# Designing a minibinder against an HI0074 family protein

A phenylalanine lies in the middle of the binding site, with charged side chains close by on the surrounding helices. It belongs to our target, a bacterial nucleotidyltransferase substrate binding protein of the HI0074 family. All structures and effects described here are computed predictions, and real binding may differ.

Target sequence: MLDLRSLKKALEALKIAFEIYDQNLLPDHSPEKIVLRDGVIQRFEFTFELSWKTLKRYLEEYGLEKVDSLNNRDLFRIGFEQGLLDDPEVWFHYLKMRNQSSHVYDDAKATIVFASARNFQQDAQYLIERLEAKIQ

The starting binder has 71 residues, forming two helices joined by a long loop: QQLAAILLFNLALLIEFLEIIADAIDDDDDGFGGGDDDDDDDDDYGTFAIYADRFERLIRNILYVLKLMSQ

This is the structural model for those sequences.
Amino acid sequence: MLDLRSLKKALEALKIAFEIYDQNLLPDHSPEKIVLRDGVIQRFEFTFELSWKTLKRYLEEYGLEKVDSLNNRDLFRIGFEQGLLDDPEVWFHYLKMRNQSSHVYDDAKATIVFASARNFQQDAQYLIERLEAKIQ
Amino acid sequence: QQLAAILLFNLALLIEFLEIIADAIDDDDDGFGGGDDDDDDDDDYGTFAIYADRFERLIRNILYVLKLMSQ
Repeated sequence: MLDLRSLKKALEALKIAFEIYDQNLLPDHSPEKIVLRDGVIQRFEFTFELSWKTLKRYLEEYGLEKVDSLNNRDLFRIGFEQGLLDDPEVWFHYLKMRNQSSHVYDDAKATIVFASARNFQQDAQYLIERLEAKIQ
Repeated sequence: QQLAAILLFNLALLIEFLEIIADAIDDDDDGFGGGDDDDDDDDDYGTFAIYADRFERLIRNILYVLKLMSQ
């Protein structure tokens, strides 16, 4: 049985982290703001991991015969074909951002990942809603 | 004042991290490959390697906030 609890919890934590960041009025270059930014980025990383794992579990349970050999491009492409993702190209972008977020401390890279993480929230929410509709 | 709130923000992330690891271990994941098929900087991230790197980063941020609070 597909369990969405961890993904929903992670997305909620990400949303709250953005609220805390946005309500903090310190300058973007301050050490405090930089630490908050990294905490948002880490929550993006976790929510992204749970998103693709949950999508993969759904495809395994609902009868795709070759799920165990899917690469990341096929996973997102099939997710789009099944009506679970709105745009597979944006999910490829989030994967790239997840990979870049592990190269910490580069301010230019962190800025790009942070901006992408903000957009990711609505795409993760869409995935959850589509999965919920399918498993009813 | 603000530093204490930021410390709590990072401690909450530690709790979230531990919950996510517990869920990931239950699922017996193989990990998810990095990057493009044709050109990767840093691919080959297993689930464990990703979590170890993120744990280190989190601990470093907590220690940094504690250092700022001690000034």

Each mutant is made from the parent sequence, meaning the best design up to that point, and is compared with it.

## The middle of helix 2 and the binder's fold

The first replacement is I50R, at a helix 2 isoleucine that only grazes target R98. As long as I50R is included, the binder is predicted to outbind the parent sequence. The arginine lies against R98, and binder Y51 gains a hydrogen bond to target E49, while two peripheral contacts disappear. Like charges usually repel, so the contacts explain the gain only in part. I50R is carried forward.

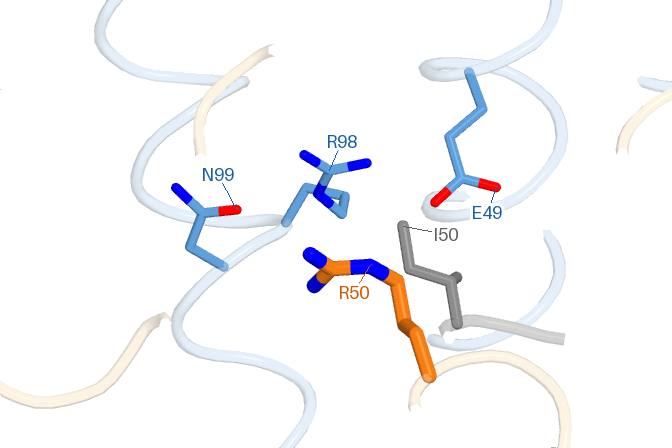
The I50R replacement near target E49, R98 and N99, with the old side chain gray, the new one orange and target residues blue. In every panel, a dashed line is a polar contact in that particular model; the discussion ignores those that don't recur across predictions.

R54L replaces an arginine that rests on target E45 and F46, forms salt bridges with E45 and E49, and sits near the like charge of R98. This mutant is thought to be less able to bind. Leucine still touches E45 but cannot hydrogen-bond to it, which probably leaves the carboxylate without a suitable partner. Binder E16 also loses its salt bridge to target R43.

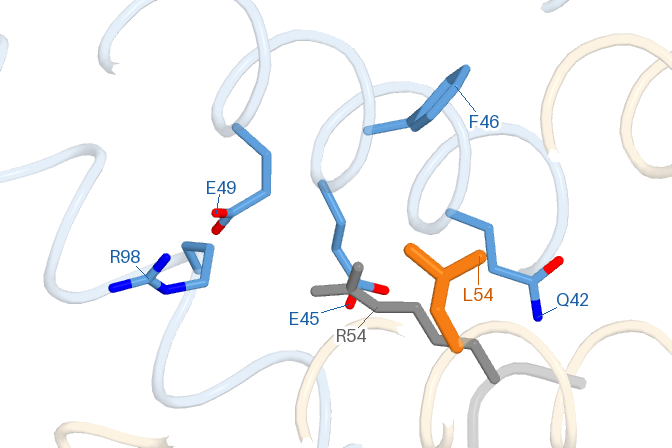
R54L with target Q42, E45, F46, E49 and R98.

L11E alters a helix 1 leucine that has no steady contact with the target. The mutant's predicted grip is far looser than before. Glutamate makes no steady contact either, so the cause may lie within the binder, where a charge could disturb the nonpolar packing between its helices.

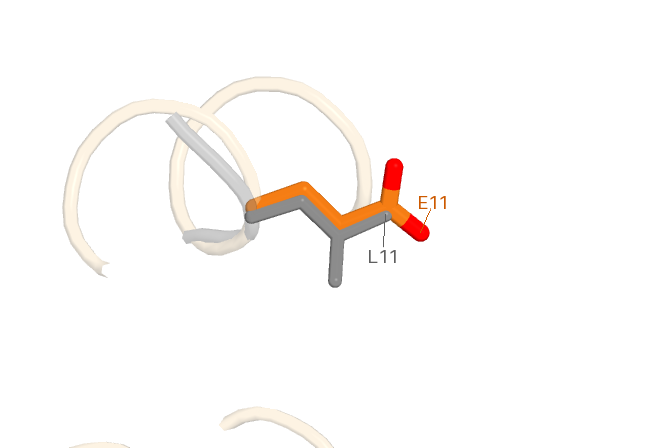
L11E, with no target residue close enough to be drawn.

The next mutant combines L3V, L13F and R54A. Binder L3 brushes target E32, L13 nestles against Q42, R43 and F46, and R54 pairs with E45 and E49. With these replacements, the binder is expected to fall far short of the parent sequence. V3 and F13 keep the same neighbours, whereas A54 gives up the salt bridges, touching F46 and making a backbone hydrogen bond to Q42. Lost polar pairing and crowding by F13 are both plausible causes, but they cannot be separated.

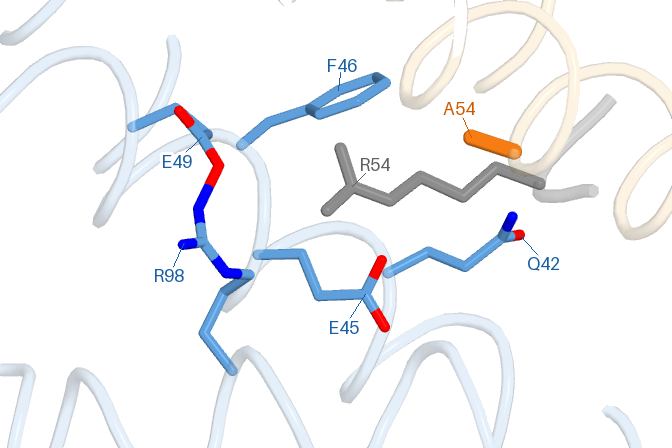
R54A with target Q42, E45, F46, E49 and R98.

R60A shortens a helix 2 arginine that just reaches target Y105. The mutant is thought to be about as able to bind as before. Alanine has no steady contact, suggesting that the touch on Y105 contributes little.

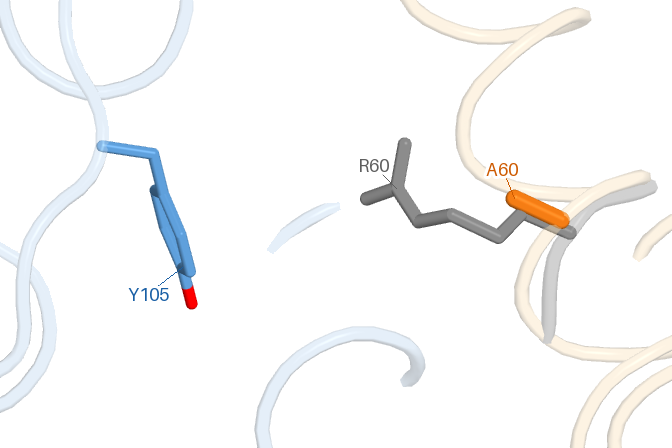
R60A beside target Y105.

R60K replaces the same arginine beside Y105 while keeping its charge. The modelled grip is no tighter or looser than before. Lysine also makes no steady contact, so neither charge nor length appears to matter much here. The parent sequence keeps R60.

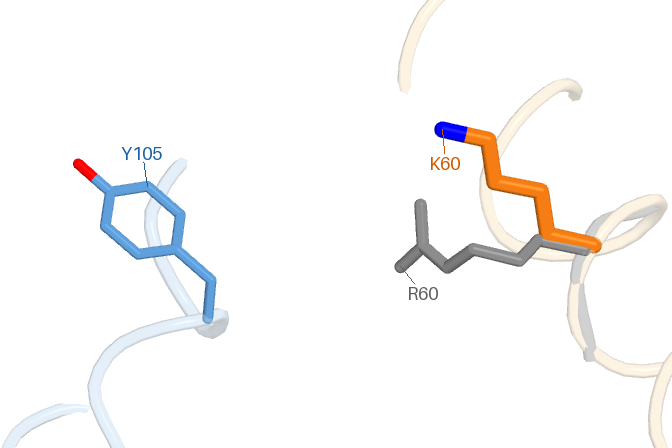
R60K beside target Y105.

## The aromatic residues of helix 1 and nearby charges

F9H, E16L and D37E are made together. Binder F9 sits among target A17, I20, L36, G39 and R43; binder E16 forms a salt bridge with R43; and loop residue D37 skims N72 and R73. With all three replacements, the binder is predicted to underperform the parent sequence badly. No reliable bound arrangement emerges. A polar histidine in a largely nonpolar pocket and the removal of a salt bridge could each contribute.

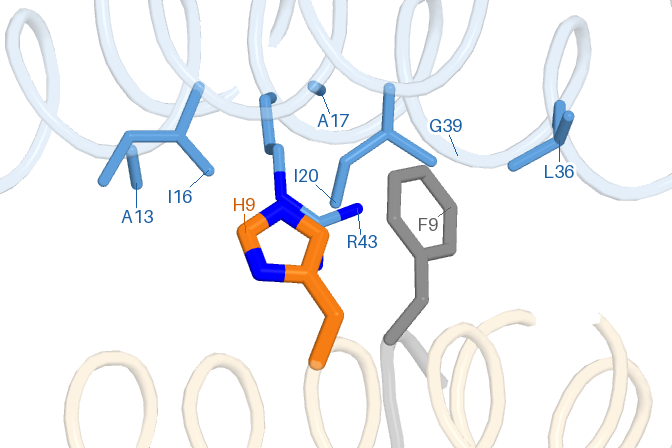
F9H among target A17, I20, L36, G39 and R43.

Another mutant carries F17N, R54E and R57K. Binder F17 leans on target F46, R54 pairs with E45 and E49, and binder R57 forms salt bridges with D38 and E45 while touching Q42 and V104. These replacements are thought to leave the binder much less able to bind. Its position on the target is again uncertain. E54 would bring a negative charge to an acidic patch and N17 would remove an aromatic contact, though no single replacement can be blamed.

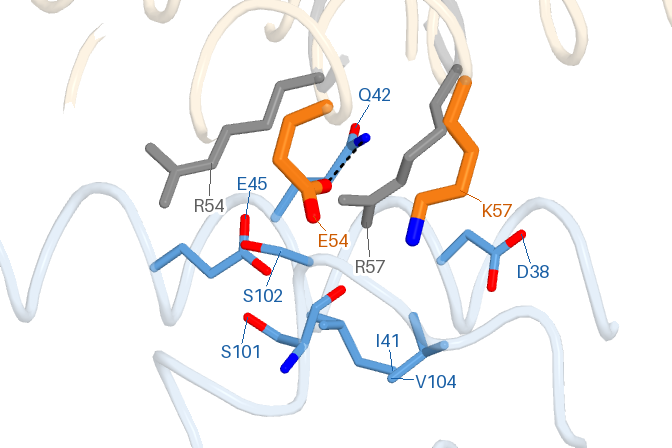
R54E and R57K near target D38, Q42, E45 and V104.

## The end of helix 1 and the loop

D27H, D29E and T47S come next. Binder D27 and T47 have no steady target contacts, while D29 lies against W52 and forms a salt bridge with K53. The mutant's computed grip is tighter than before. H27 now rests on the target's R57, E29 forms a salt bridge with that same arginine, and S47 remains out of contact. Engaging target R57 may outweigh the contacts that binder F32 loses here with W52, N72 and L75. The credit belongs to the group, and all three join I50R in the parent sequence.

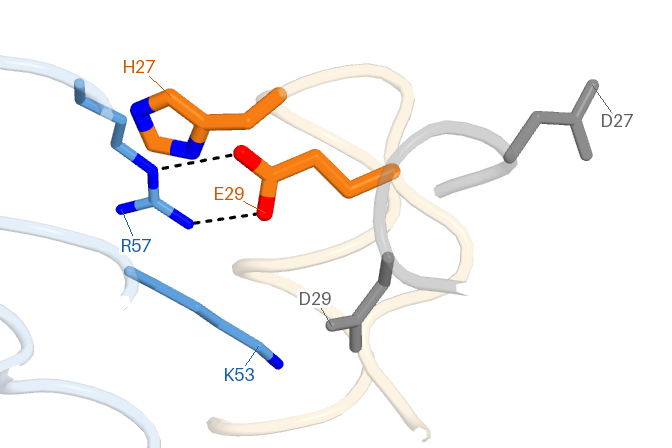
D27H and D29E near target K53 and R57, with the old binder laid onto the new pose.

L13M, D23S and R57Q are then combined. Binder L13 contacts target Q42, R43 and F46; D23 hydrogen-bonds to target S6 and pairs with target R57; and the binder's own R57 pairs with D38 and E45. With these replacements, the binder is expected to lag far behind the parent sequence. Its pose shifts, and although M13 keeps its neighbours, S23 loses contact and Q57 retains only V104. Binder E29 loses its salt bridge too. Removing charge pairs from both helices at once is a likely explanation.

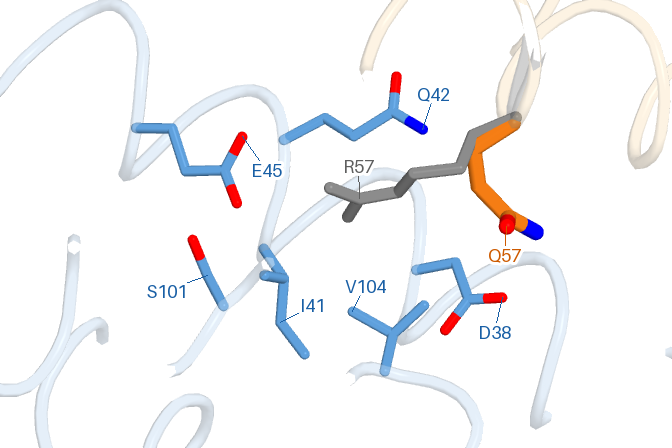
Binder R57Q with target D38, Q42, E45 and V104.

## Contacts around target R43 and E45

F9P replaces only the phenylalanine in the pocket beside target R43, to which its backbone also hydrogen-bonds. This mutant is thought to be far less able to bind. The model cannot place it with confidence. Proline both removes the large ring and tends to break helices, so the pocket contact and the shape of helix 1 may suffer together.

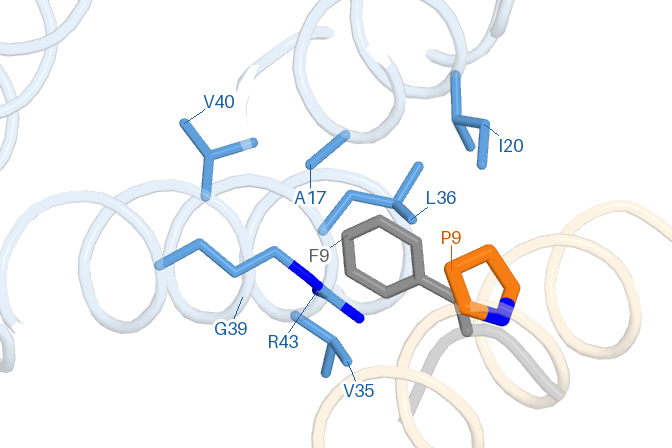
F9P laid onto the parent's pose, with target A17, I20, L36, G39 and R43.

R54Q returns to the arginine that pairs with target E45 and E49 close to R98. The mutant's predicted grip is tighter than before. Glutamine hydrogen-bonds to E45, and binder Y51 gains hydrogen bonds to E49 and K53, although D23 lets go of target S6. The neutral amide probably satisfies E45, as leucine could not, while avoiding repulsion from R98. R54Q enters the parent sequence.

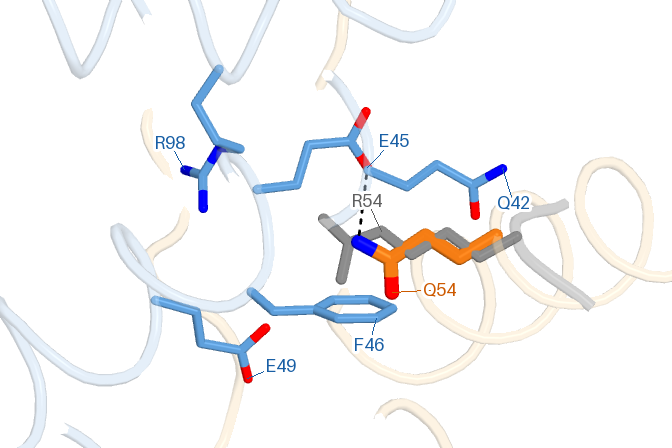
R54Q with target Q42, E45, F46, E49 and R98.

E16Q, E19R and G33F alter two helix 1 glutamates and a loop glycine. Binder E16 pairs with target R43 and touches F46, E19 pairs with target K9, and G33 grazes N72. As long as these replacements are included, the binder is predicted to underperform the parent sequence. Q16 keeps only F46, R19 faces the like charge of K9, and F33 finds no steady partner. The poorer charge match is the likeliest cause.

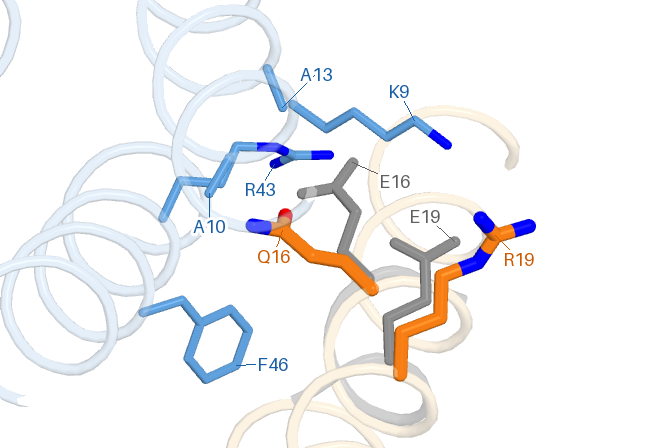
E16Q and E19R near target K9, R43 and F46.

## Nonpolar side chains along the binder

I6L changes an isoleucine lying against target E32 and L36. The mutant is thought to be just as able to bind. Leucine adds a contact with V35 while binder L3 loses E32, suggesting that either nonpolar shape serves. I6 is kept.

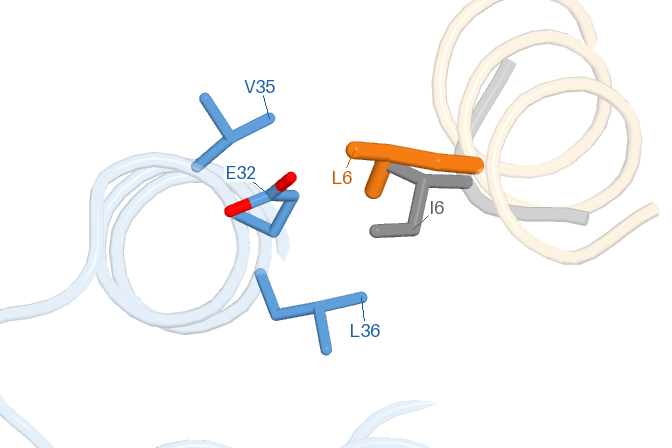
I6L with target E32, V35 and L36.

L18E replaces a helix 1 leucine with no steady target contact. The modelled grip is looser than before. Glutamate does not engage the target either, and the one new contact, binder Q54 with target F46, does not explain the loss. As at position 11, the leucine may support the binder's fold.

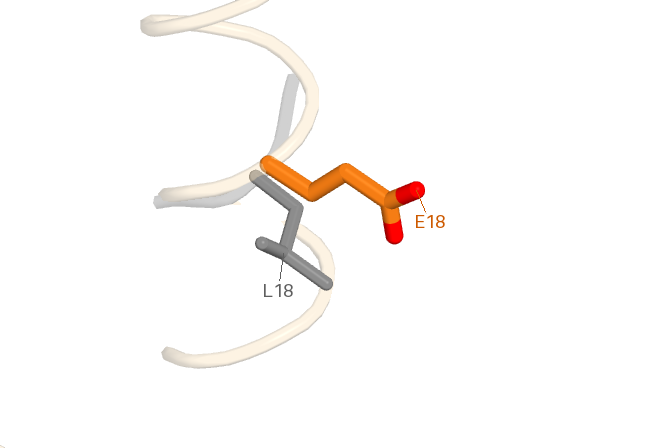
L18E, with no target residue close enough to be drawn.

L13G, I20A and F32D each remove a large nonpolar side chain. Binder L13 touches target Q42, R43 and F46, and binder I20 touches F46 and L50. In the current parent, F32 again lies among W52, N72, L75, F76 and L95. With these replacements, the binder is expected to underperform the parent sequence. G13 and A20 hardly reach their partners, and D32 only brushes W52 and K53. Less nonpolar surface is presumably buried, though each position's share is unknown.

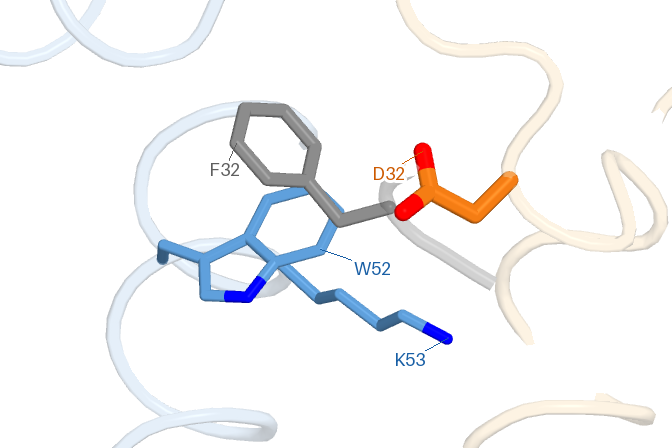
F32D near target W52 and K53, with the old binder laid onto the new pose.

L3K, I20M and Y64V affect binder residues that touch, respectively, target E32, F46 with L50, and P31 with V35. This mutant is thought to bind about as well as the parent sequence. K3 forms a salt bridge with E32, M20 keeps F46, and V64 keeps V35. The changes may each be small or may cancel, and none is retained.

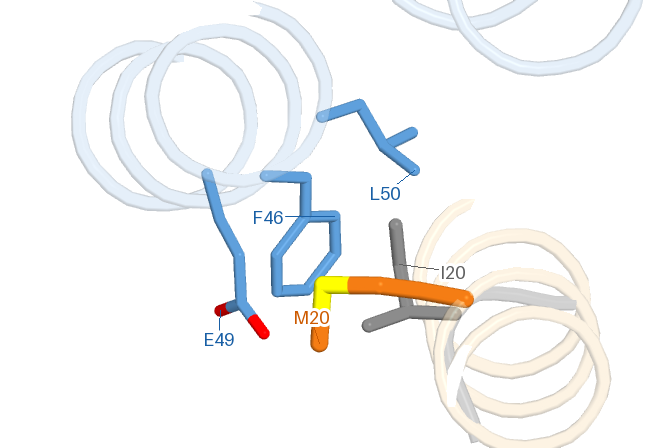
I20M with target F46, E49 and L50.

## What the target asks of a binder

The best design is the R54Q mutant, which also carries D27H, D29E, T47S and I50R. It has a confidently modelled interface and is predicted to bind far better than the starting design.

Final sequence: QQLAAILLFNLALLIEFLEIIADAIDHDEDGFGGGDDDDDDDDDYGSFARYADQFERLIRNILYVLKLMSQ

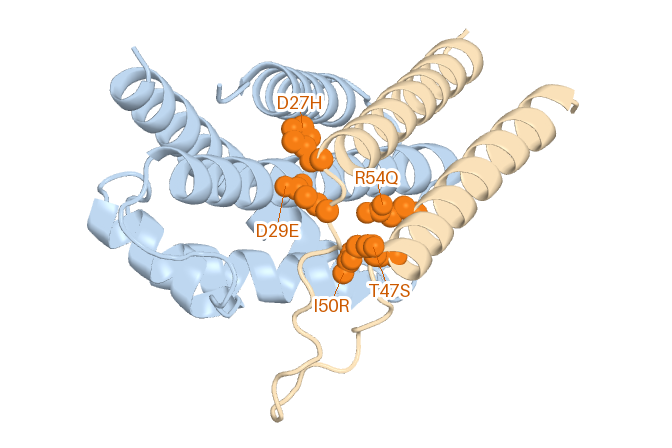
The final complex, with the target pale blue, the binder pale orange and side chains that differ from the start as orange spheres.

The predictions favor large nonpolar side chains at the heart of the interface: binder F9 in the pocket by target L36 and G39, binder L13, F17 and I20 around target F46, and loop residue F32 beside W52 and F76. Most of these were changed only in groups, so their individual weights are uncertain.

Around them, the predictions favor matched polar partners. Binder E16 and E19 meet target R43 and K9, binder D23 and H27 meet target R57, and binder R57 meets D38 and E45. The single replacements support arginine at position 50 and a neutral hydrogen-bonding side chain at 54, between target E45 and R98. Position 60 tolerates alanine or lysine, and position 6 tolerates leucine.

The replacements to avoid, on these predictions, are proline at 9, leucine at 54, and combinations that strip away salt bridges or nonpolar bulk. Glutamate at binder positions 11 and 18 is also disfavored, even though neither position makes steady contact with the target.